# Editing a minibinder against a Shimazuella 4'-phosphopantetheinyl transferase superfamily protein

Target sequence: MQTLLSPYHVDLWLYSIHPHEHNLSELFSILSQAEQEKAKKFHFASDRKKYVISHGIMRRLLASYIGCEPLKIHYQVNEYGKPSMSTAQTPIHFNLTHSDNLAGLAIASSPVGVDIEKIKPLDDYLSMTKHFLSPKESLIFQSLAQQEQQLTFYRAWTRKEAYIKAIGMGLSYPVEQVTIGLQEKAELLEDQANPANISKWSLFSFEYEGYIGAITIPKNSQYEIKIIK

Starting binder: MSELEKELYDFLYDEALEELEEYGLEFDEEEFRKEFNNDDDSVYDELIRFYGIDPDQKIFLKALLRELVEEVVEEFKKR

Backbone model:
């Protein structure tokens, strides 16, 4: 039975890691040989479980859209490390993220990037921002009252991560040349490395049970995000 | 953090030297970046454990690695 992917929709699957620990051996068995070997390299069992569960469920979900067995899915990576399906008879795009006990898998008929983060109190949000905020964003962030910094930090981080993941260049993208909206509305305001991108991409934010996340998809007023728990 | 920053830079520098030796006299920045660009966080989790970084500091590590990887790439391009 095949899951249908609507045009101009992003299916965002959110799944908790801990409930799937009882199926760990089954989820491990549907991983590729390369994934199984990577899982075995984790020194801590908790990291191994997260990897096996997040990737095992990803294979099941992708397989339901393609209409094949999970083990039959083959991935390839671009020159920057972003995975895609090499077995795609259908144009299905995806992007995986996880934080703490939650994994998120975005599935779309277009390029997509997703990031989620568990909101946690940190000692010094300001010192970290110099590594990824643009000068314009840094000025705004420095002016924030301390109680506003936590939410704004995670908004900025997740929105930028979702953006660079959609582009597929990850760490290689000059993220400090990107300016996004820091308030409730997610916006792509400037990209000095690729100025035309403002007209090509849309950003969205969401919150879920103490997590914050963002999604990047091609700009189109018809796009809707369907959150599936 | 400055001590960790130096250790991470030295680690990345040594990895770049190994790549240069493996590919002869030419540094392959694309291959170097690919090794440290990772959507599933596995590289970051490994570094957290190896350097004893607080797991709650993963966002800081990701942001720091972004900066250090480019510093190493620029260093090897000038050679």
């Amino acid at each position: 039975m095949q899951t249908l992917l609507s045009p101009y929709h992003v299916d965002l699957w959110l799944y908790s890691i801990h409930p799937h620990e009882h199926n760990l051996s089954e989820l491990f068995s549907i991983l590729s040989q390369a994934e199984q070997e990577k899982a075995k390299k984790f020194h801590f069992a908790s990291d191994r479980k997260k990897y096996v569960i997040s990737h095992g469920i990803m294979r099941r979900l992708l397989a339901s859209y393609i209409g094949c067995e999970p083990l039959k899915i083959h991935y390839q990576v671009n020159e920057y490390g972003k995975p895609s399906m090499s077995t795609a008879q259908t144009p299905i795009h995806f992007n995986l993220t996880h934080s703490d006990n939650l994994a998120g898998l975005a599935i779309a008929s277009s390029p997509v990037g997703v990031d989620i983060e568990k909101i946690k109190p940190l000692d010094d949000y300001l010192s970290m921002t110099k590594h990824f905020l643009s000068p314009k964003e840094s000025l705004i962030f420095q002016s924030l009252a301390q109680q506003e910094q936590q939410l704004t930090f995670y908004r900025a981080w997740t929105r930028k991560e979702a953006y660079i993941k959609a582009i597929g260049m990850g760490l290689s993208y000059p993220v400090e040349q990107v300016t996004i909206g820091l308030q409730e509305k997610a916006e792509l305001l400037e990209d000095q490395a690729n100025p035309a991108n403002i007209s090509k991409w849309s950003l969205f934010s969401f919150e879920y049970e103490g997590y914050i996340g963002a999604i990047t998809i091609p700009k189109n007023s018809q796009y809707e995000i369907k959150i599936i728990k | 953090m400055s001590e960790l920053e130096k250790e991470l830079y030295d680690f990345l520098y040594d990895e770049a030297l190994e790549e240069l030796e493996e590919y002869g006299l030419e540094f392959d920045e694309e291959e170097f970046r690919k090794e440290f660009n990772n959507d599933d966080d596995s590289v970051y989790d490994e570094l957290i454990r190896f350097y004893g970084i607080d797991p709650d500091q993963k966002i800081f590590l990701k942001a720091l690695l972004r900066e250090l990887v480019e510093e190493v790439v620029e260093e090897f391009k000038k050679r």

Every structure here is computed rather than measured, and every effect reflects how a predictive model rates the interface.

## 1. K34N and R66L

How does the starting binder respond to K34N with R66L?

The variant ranks worse, so the starting binder remains the parent sequence. Binder K34 rests against target E79, while R66, in helix 4, forms a salt bridge with target E161, hydrogen-bonds to the G170 backbone and lies against L171 and V175. Leucine cannot make those polar contacts, a plausible cost, but the variant's placement is uncertain and neither edit is isolated.

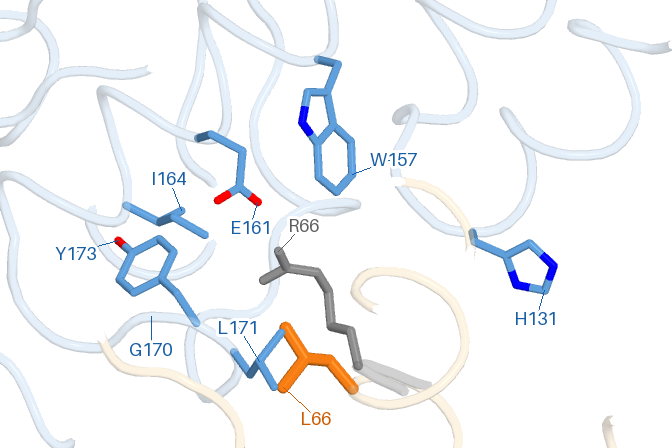
R66L overlaid on the parent's pose near target E161, G170 and L171, with the old side chain gray, the new one orange and target residues blue. In every panel, a dashed line is a polar contact in that particular model; the text goes by what most predictions agree on, which may be fewer bonds.

## 2. E30A and I59T

What follows from E30A and I59T?

The calculation disfavors them and finds no reliable binding position. Removing binder E30 should ease repulsion from target E79, so suspicion falls on binder I59, which sits among target E117, F153, Y154 and W157. Smaller, polar threonine probably suits this largely aromatic pocket less well.

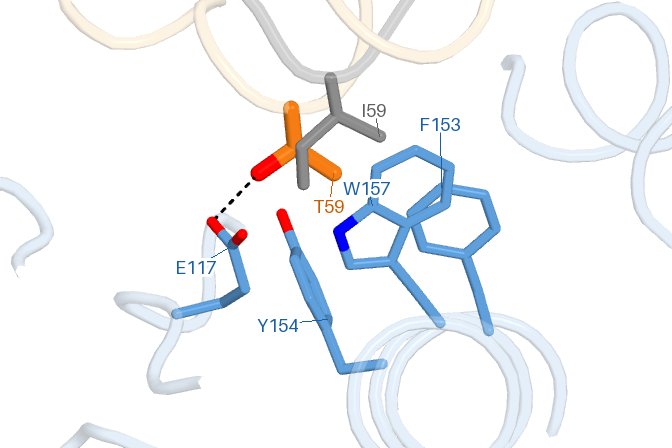
I59T among target E117, F153, Y154 and W157.

## 3. R49F and F60I

Where does a variant with R49F and F60I rank?

It ranks better, and both edits enter the parent sequence. In helix 3, binder R49 touched target F44 and paired with D47; F49 gives up the salt bridge and lies against both H43 and F44. Binder I60 keeps the contact F60 had with target M128 and adds L122. Improved packing at either site may outweigh the lost polar contacts, which include the hydrogen bond from binder R66 to target G170.

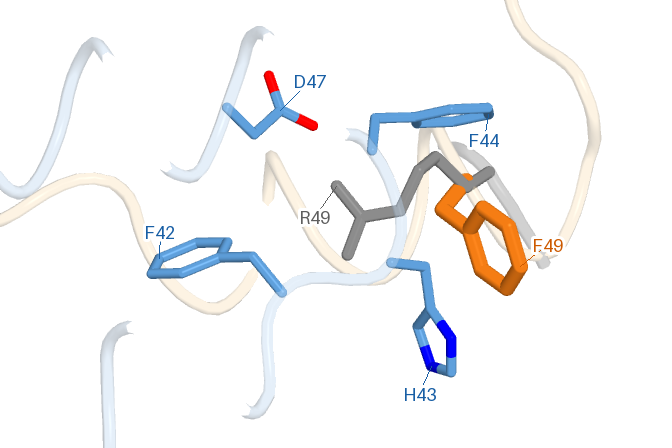
R49F beside target F42, H43, F44 and D47.

## 4. F36P, F49P and I60V

What do F36P, F49P and I60V do together?

They are predicted to be strongly deleterious, leaving the complex poorly defined. Binder F36 only grazes target L171, but both prolines fall in helices, which they probably disrupt. The edits also remove the ring facing target H43 and F44 and shorten the side chain facing L122 and M128.

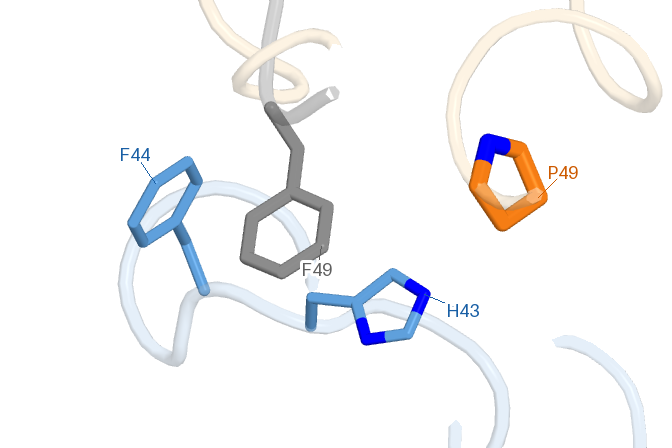
F49P overlaid on the parent's pose beside target H43 and F44.

## 5. A63G and R66M

How do A63G and R66M fare in helix 4?

The variant ranks worse and cannot be placed with confidence. Glycine removes the methyl group touching target W157 and tends to loosen helices. Methionine could still meet target L171 and V175, but cannot replace the salt bridge to E161. Either loss could be responsible.

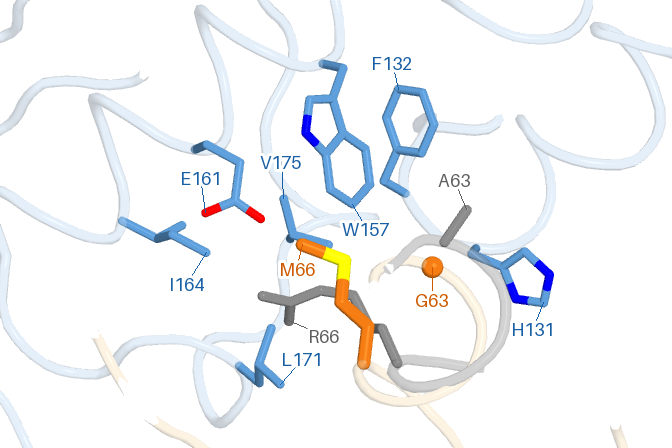
R66M and A63G near target W157, E161, L171 and V175.

## 6. K34M and F49M

What is the effect of K34M with F49M?

The calculation strongly disfavors the pair, and the new contacts are uncertain. In the parent, binder K34 lies along target E79 and Y80 and forms a salt bridge with E79, while binder F49 meets target H43 and F44. Methionine supplies neither the charge nor the flat ring, which may explain the drop.

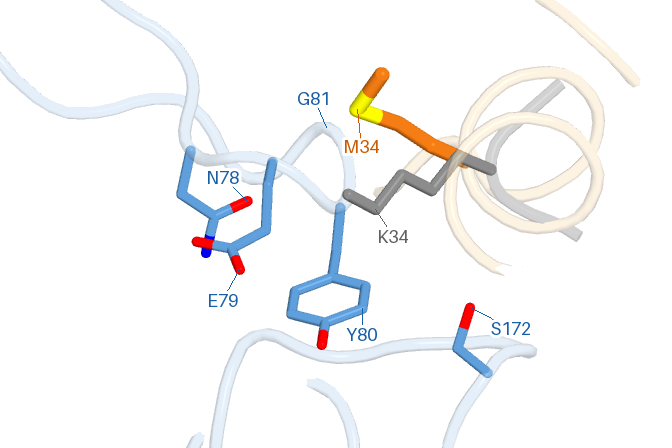
K34M near target E79, Y80 and G81.

## 7. K34E and A63W

How does K34E with A63W compare with the parent sequence?

It ranks far worse, with no dependable arrangement of the complex. K34E replaces attraction to target E79 with likely repulsion. Tryptophan may also be too bulky for the space where binder A63 meets target W157.

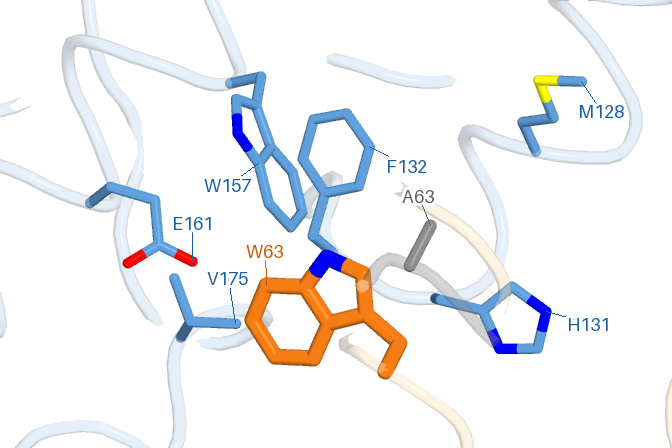
A63W among target M128, H131, F132 and W157.

## 8. F36Y and Q57V

What is predicted for F36Y and Q57V?

The pair is strongly disfavored, and the model settles on no clear placement. Binder F36 and Q57 only brush target L171 and L122, respectively, so their contacts do not explain so large an effect.

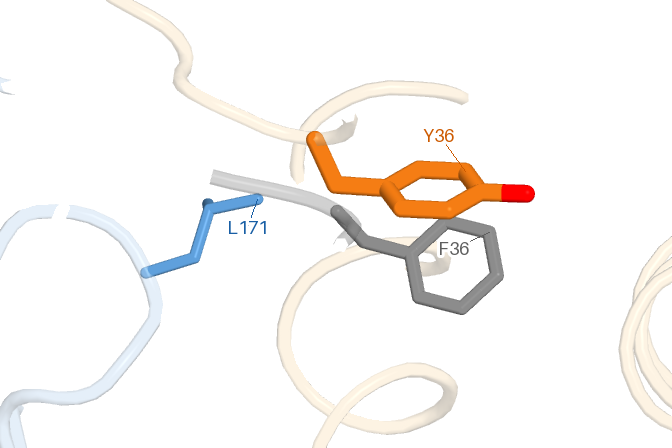
F36Y beside target L171.

## 9. D45A and D56T

What happens when D45A and D56T remove two negative charges?

The variant ranks far worse, and its position is unresolved. Binder D45 touches target F42 near the like-charged D47; binder D56 lies near target D100 but forms a salt bridge with K120. Losing that bridge or the F42 contact may cost more than any relief from repulsion.

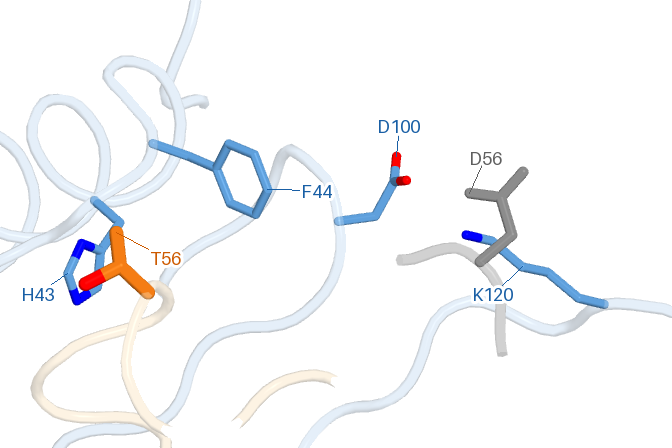
D56T overlaid on the parent's pose near target D100 and K120.

## 10. E30Y and E67N

How does the calculation treat E30Y and E67N?

It favors them, and both carry forward. Binder position 30 trades a hydrogen bond with target S172 for contact with Y80, while N67 stays against target H131, as E67 did. Binder K34 also reaches target G81. Added packing along this target loop may help, though neither edit can be credited alone.

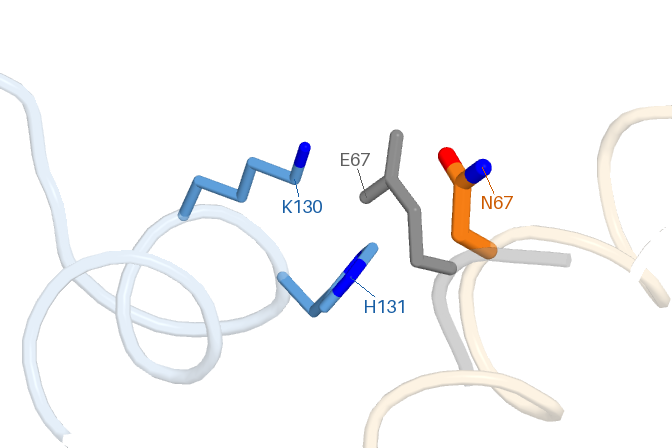
E67N beside target K130 and H131.

## 11. L68K and E70D

What comes of L68K and E70D in helix 4?

They are predicted to be beneficial and join the parent sequence. Neither new side chain holds a steady target contact; previously, binder E70 just skimmed target L171. Elsewhere, binder L65 now meets target L171 and R66 hydrogen-bonds to the backbone of G170 and L171, while binder Y30 and I59 lose contact with target Y80 and Y154, respectively. The benefit seems indirect, perhaps from a small adjustment of the helix.

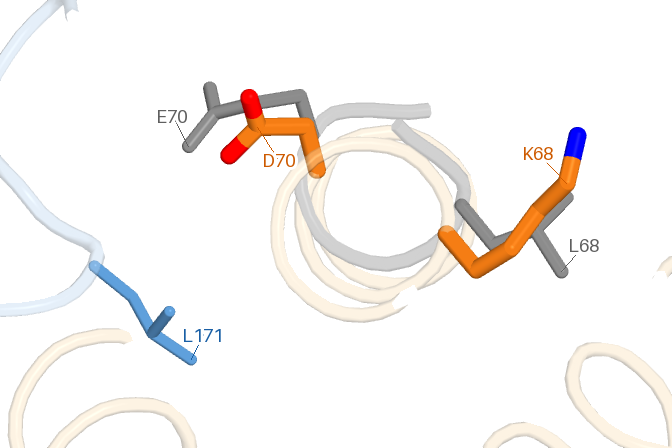
E70D and L68K with target L171.

## 12. E19I and Y30E

Where do E19I and the reversion Y30E leave the design?

It ranks far worse, without a trustworthy binding position. Neither binder residue consistently touches the target in the parent, so the contacts offer no explanation. Renewed repulsion from target E79 is conceivable, although earlier parents tolerated E30.

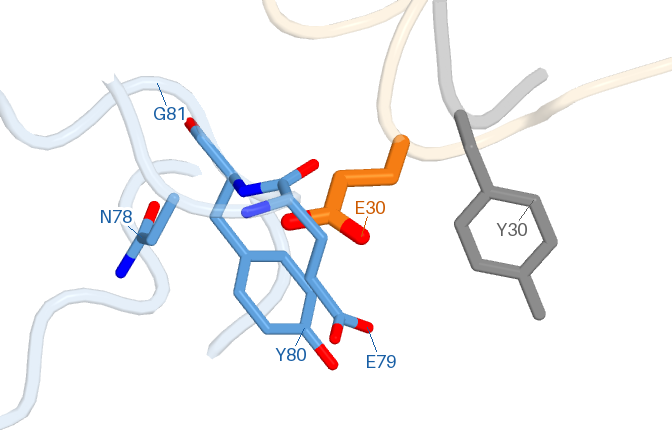
Y30E overlaid on the parent's pose near target E79 and Y80.

## 13. E5S and F49L

How do E5S and F49L affect the prediction?

They are strongly disfavored, and the binder's placement becomes uncertain. Binder E5 scarcely reaches target H131, whereas F49 rests on target H43 and F44. Leucine, like methionine earlier, is hydrophobic but lacks a ring. This suggests an aromatic preference, although every replacement of F49 comes with other edits.

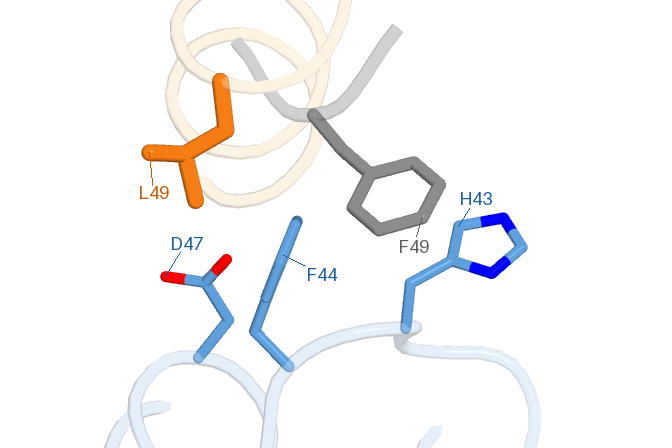
F49L beside target H43, F44 and D47.

## 14. N37V and D41T

What do the loop edits N37V and D41T bring?

The variant ranks far worse. Binder N37 hydrogen-bonds to the backbone of target Y80 and L171; valine's side chain cannot, and keeps only the contact with G170. Binder T41 escapes the repulsion D41 faced from target D47, but leaves H98 and merely grazes F42. Binder R66 also loses its bond to target G170, making lost backbone hydrogen bonds a likely cause.

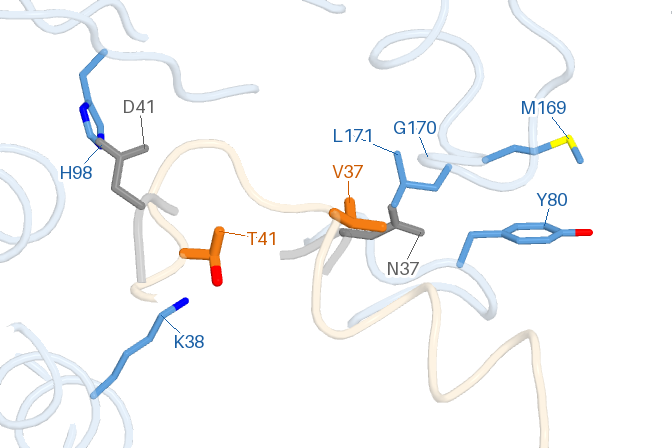
N37V and D41T near target Y80, H98, G170 and L171.

## 15. D40E and L65Y

How does the design respond to D40E with L65Y?

The pair is predicted to be strongly deleterious. The longer binder E40 stays against target Y51 and gains hydrogen bonds to H55 and H98, but loses the salt bridge D40 made with target K38. Binder Y65 drops the contact with target L171. The binder shifts, and its N37 loses contacts with target G170 and L171, so the new bonds apparently fail to compensate.

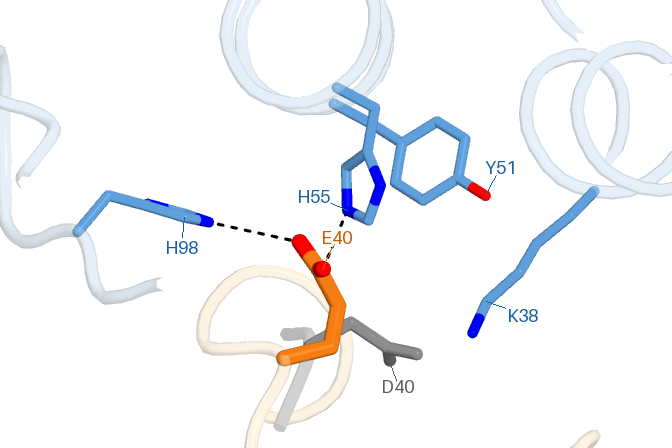
D40E among target K38, Y51, H55 and H98.

## 16. E7Q, F50I and A63V

What results from combining E7Q, F50I and A63V?

The variant ranks better, and all three edits are kept. Binder A63 only brushed target M128, H131 and W157 in the parent; V63 nestles against these and F132. Valine plausibly fills a hollow that glycine leaves empty and tryptophan overfills. Binder positions 7 and 50 have no lasting target contact before or after, but could contribute indirectly.

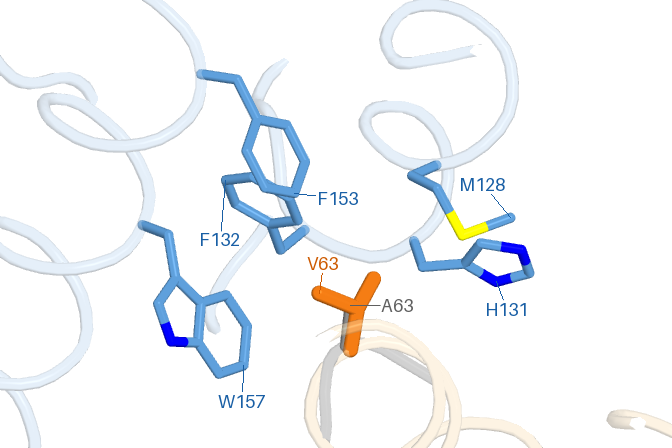
A63V among target M128, H131, F132 and W157.

## What the predictions favor

Variant 16 is the best design overall and ranks far better than the start. It carries E7Q, E30Y, R49F, F50I, F60I, A63V, E67N, L68K and E70D.

Final binder: MSELEKQLYDFLYDEALEELEEYGLEFDEYEFRKEFNNDDDSVYDELIFIYGIDPDQKIILKVLLRNKVDEVVEEFKKR

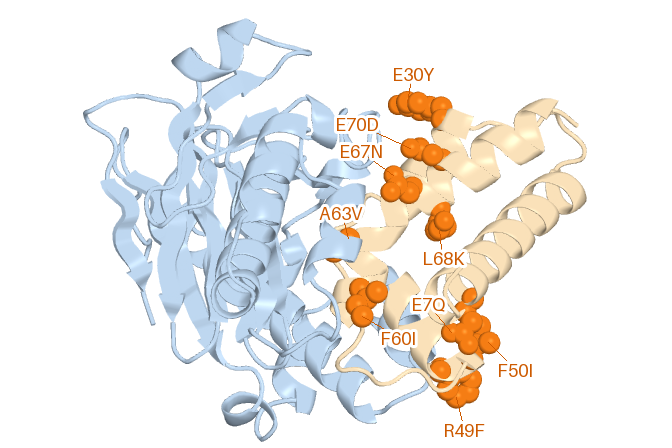
The final complex, with the target pale blue, the binder pale orange and side chains that differ from the start as orange spheres.

Because the edits come in groups, preferences at single positions are inferences. In binder helix 4, the predictions favor branched hydrophobic side chains: I59 against target F153 and W157, I60 against L122 and M128, and V63 among M128, H131, F132 and W157. Binder L65 covers target L171, R66 hydrogen-bonds to the backbone of target G170, L171 and Y173, and N67 bonds to target H131.

Elsewhere, they favor an aromatic binder F49 against target H43 and F44, binder Y30 and K34 along target E79 to G81, and the amide of binder N37 bridging the backbone of target Y80 and L171. The short acidic side chains of binder D40 and D56 pair with target K38 and K120, respectively.

The calculation disfavors variants that put proline or glycine in the interface helices, introduce acidic residues near target E79, make binder position 59 polar, place bulky rings at 63 or 65, or remove the ring at 49. Replacing binder K34, N37, D40, D56 or R66 likewise accompanies weaker predicted binding in every variant tried.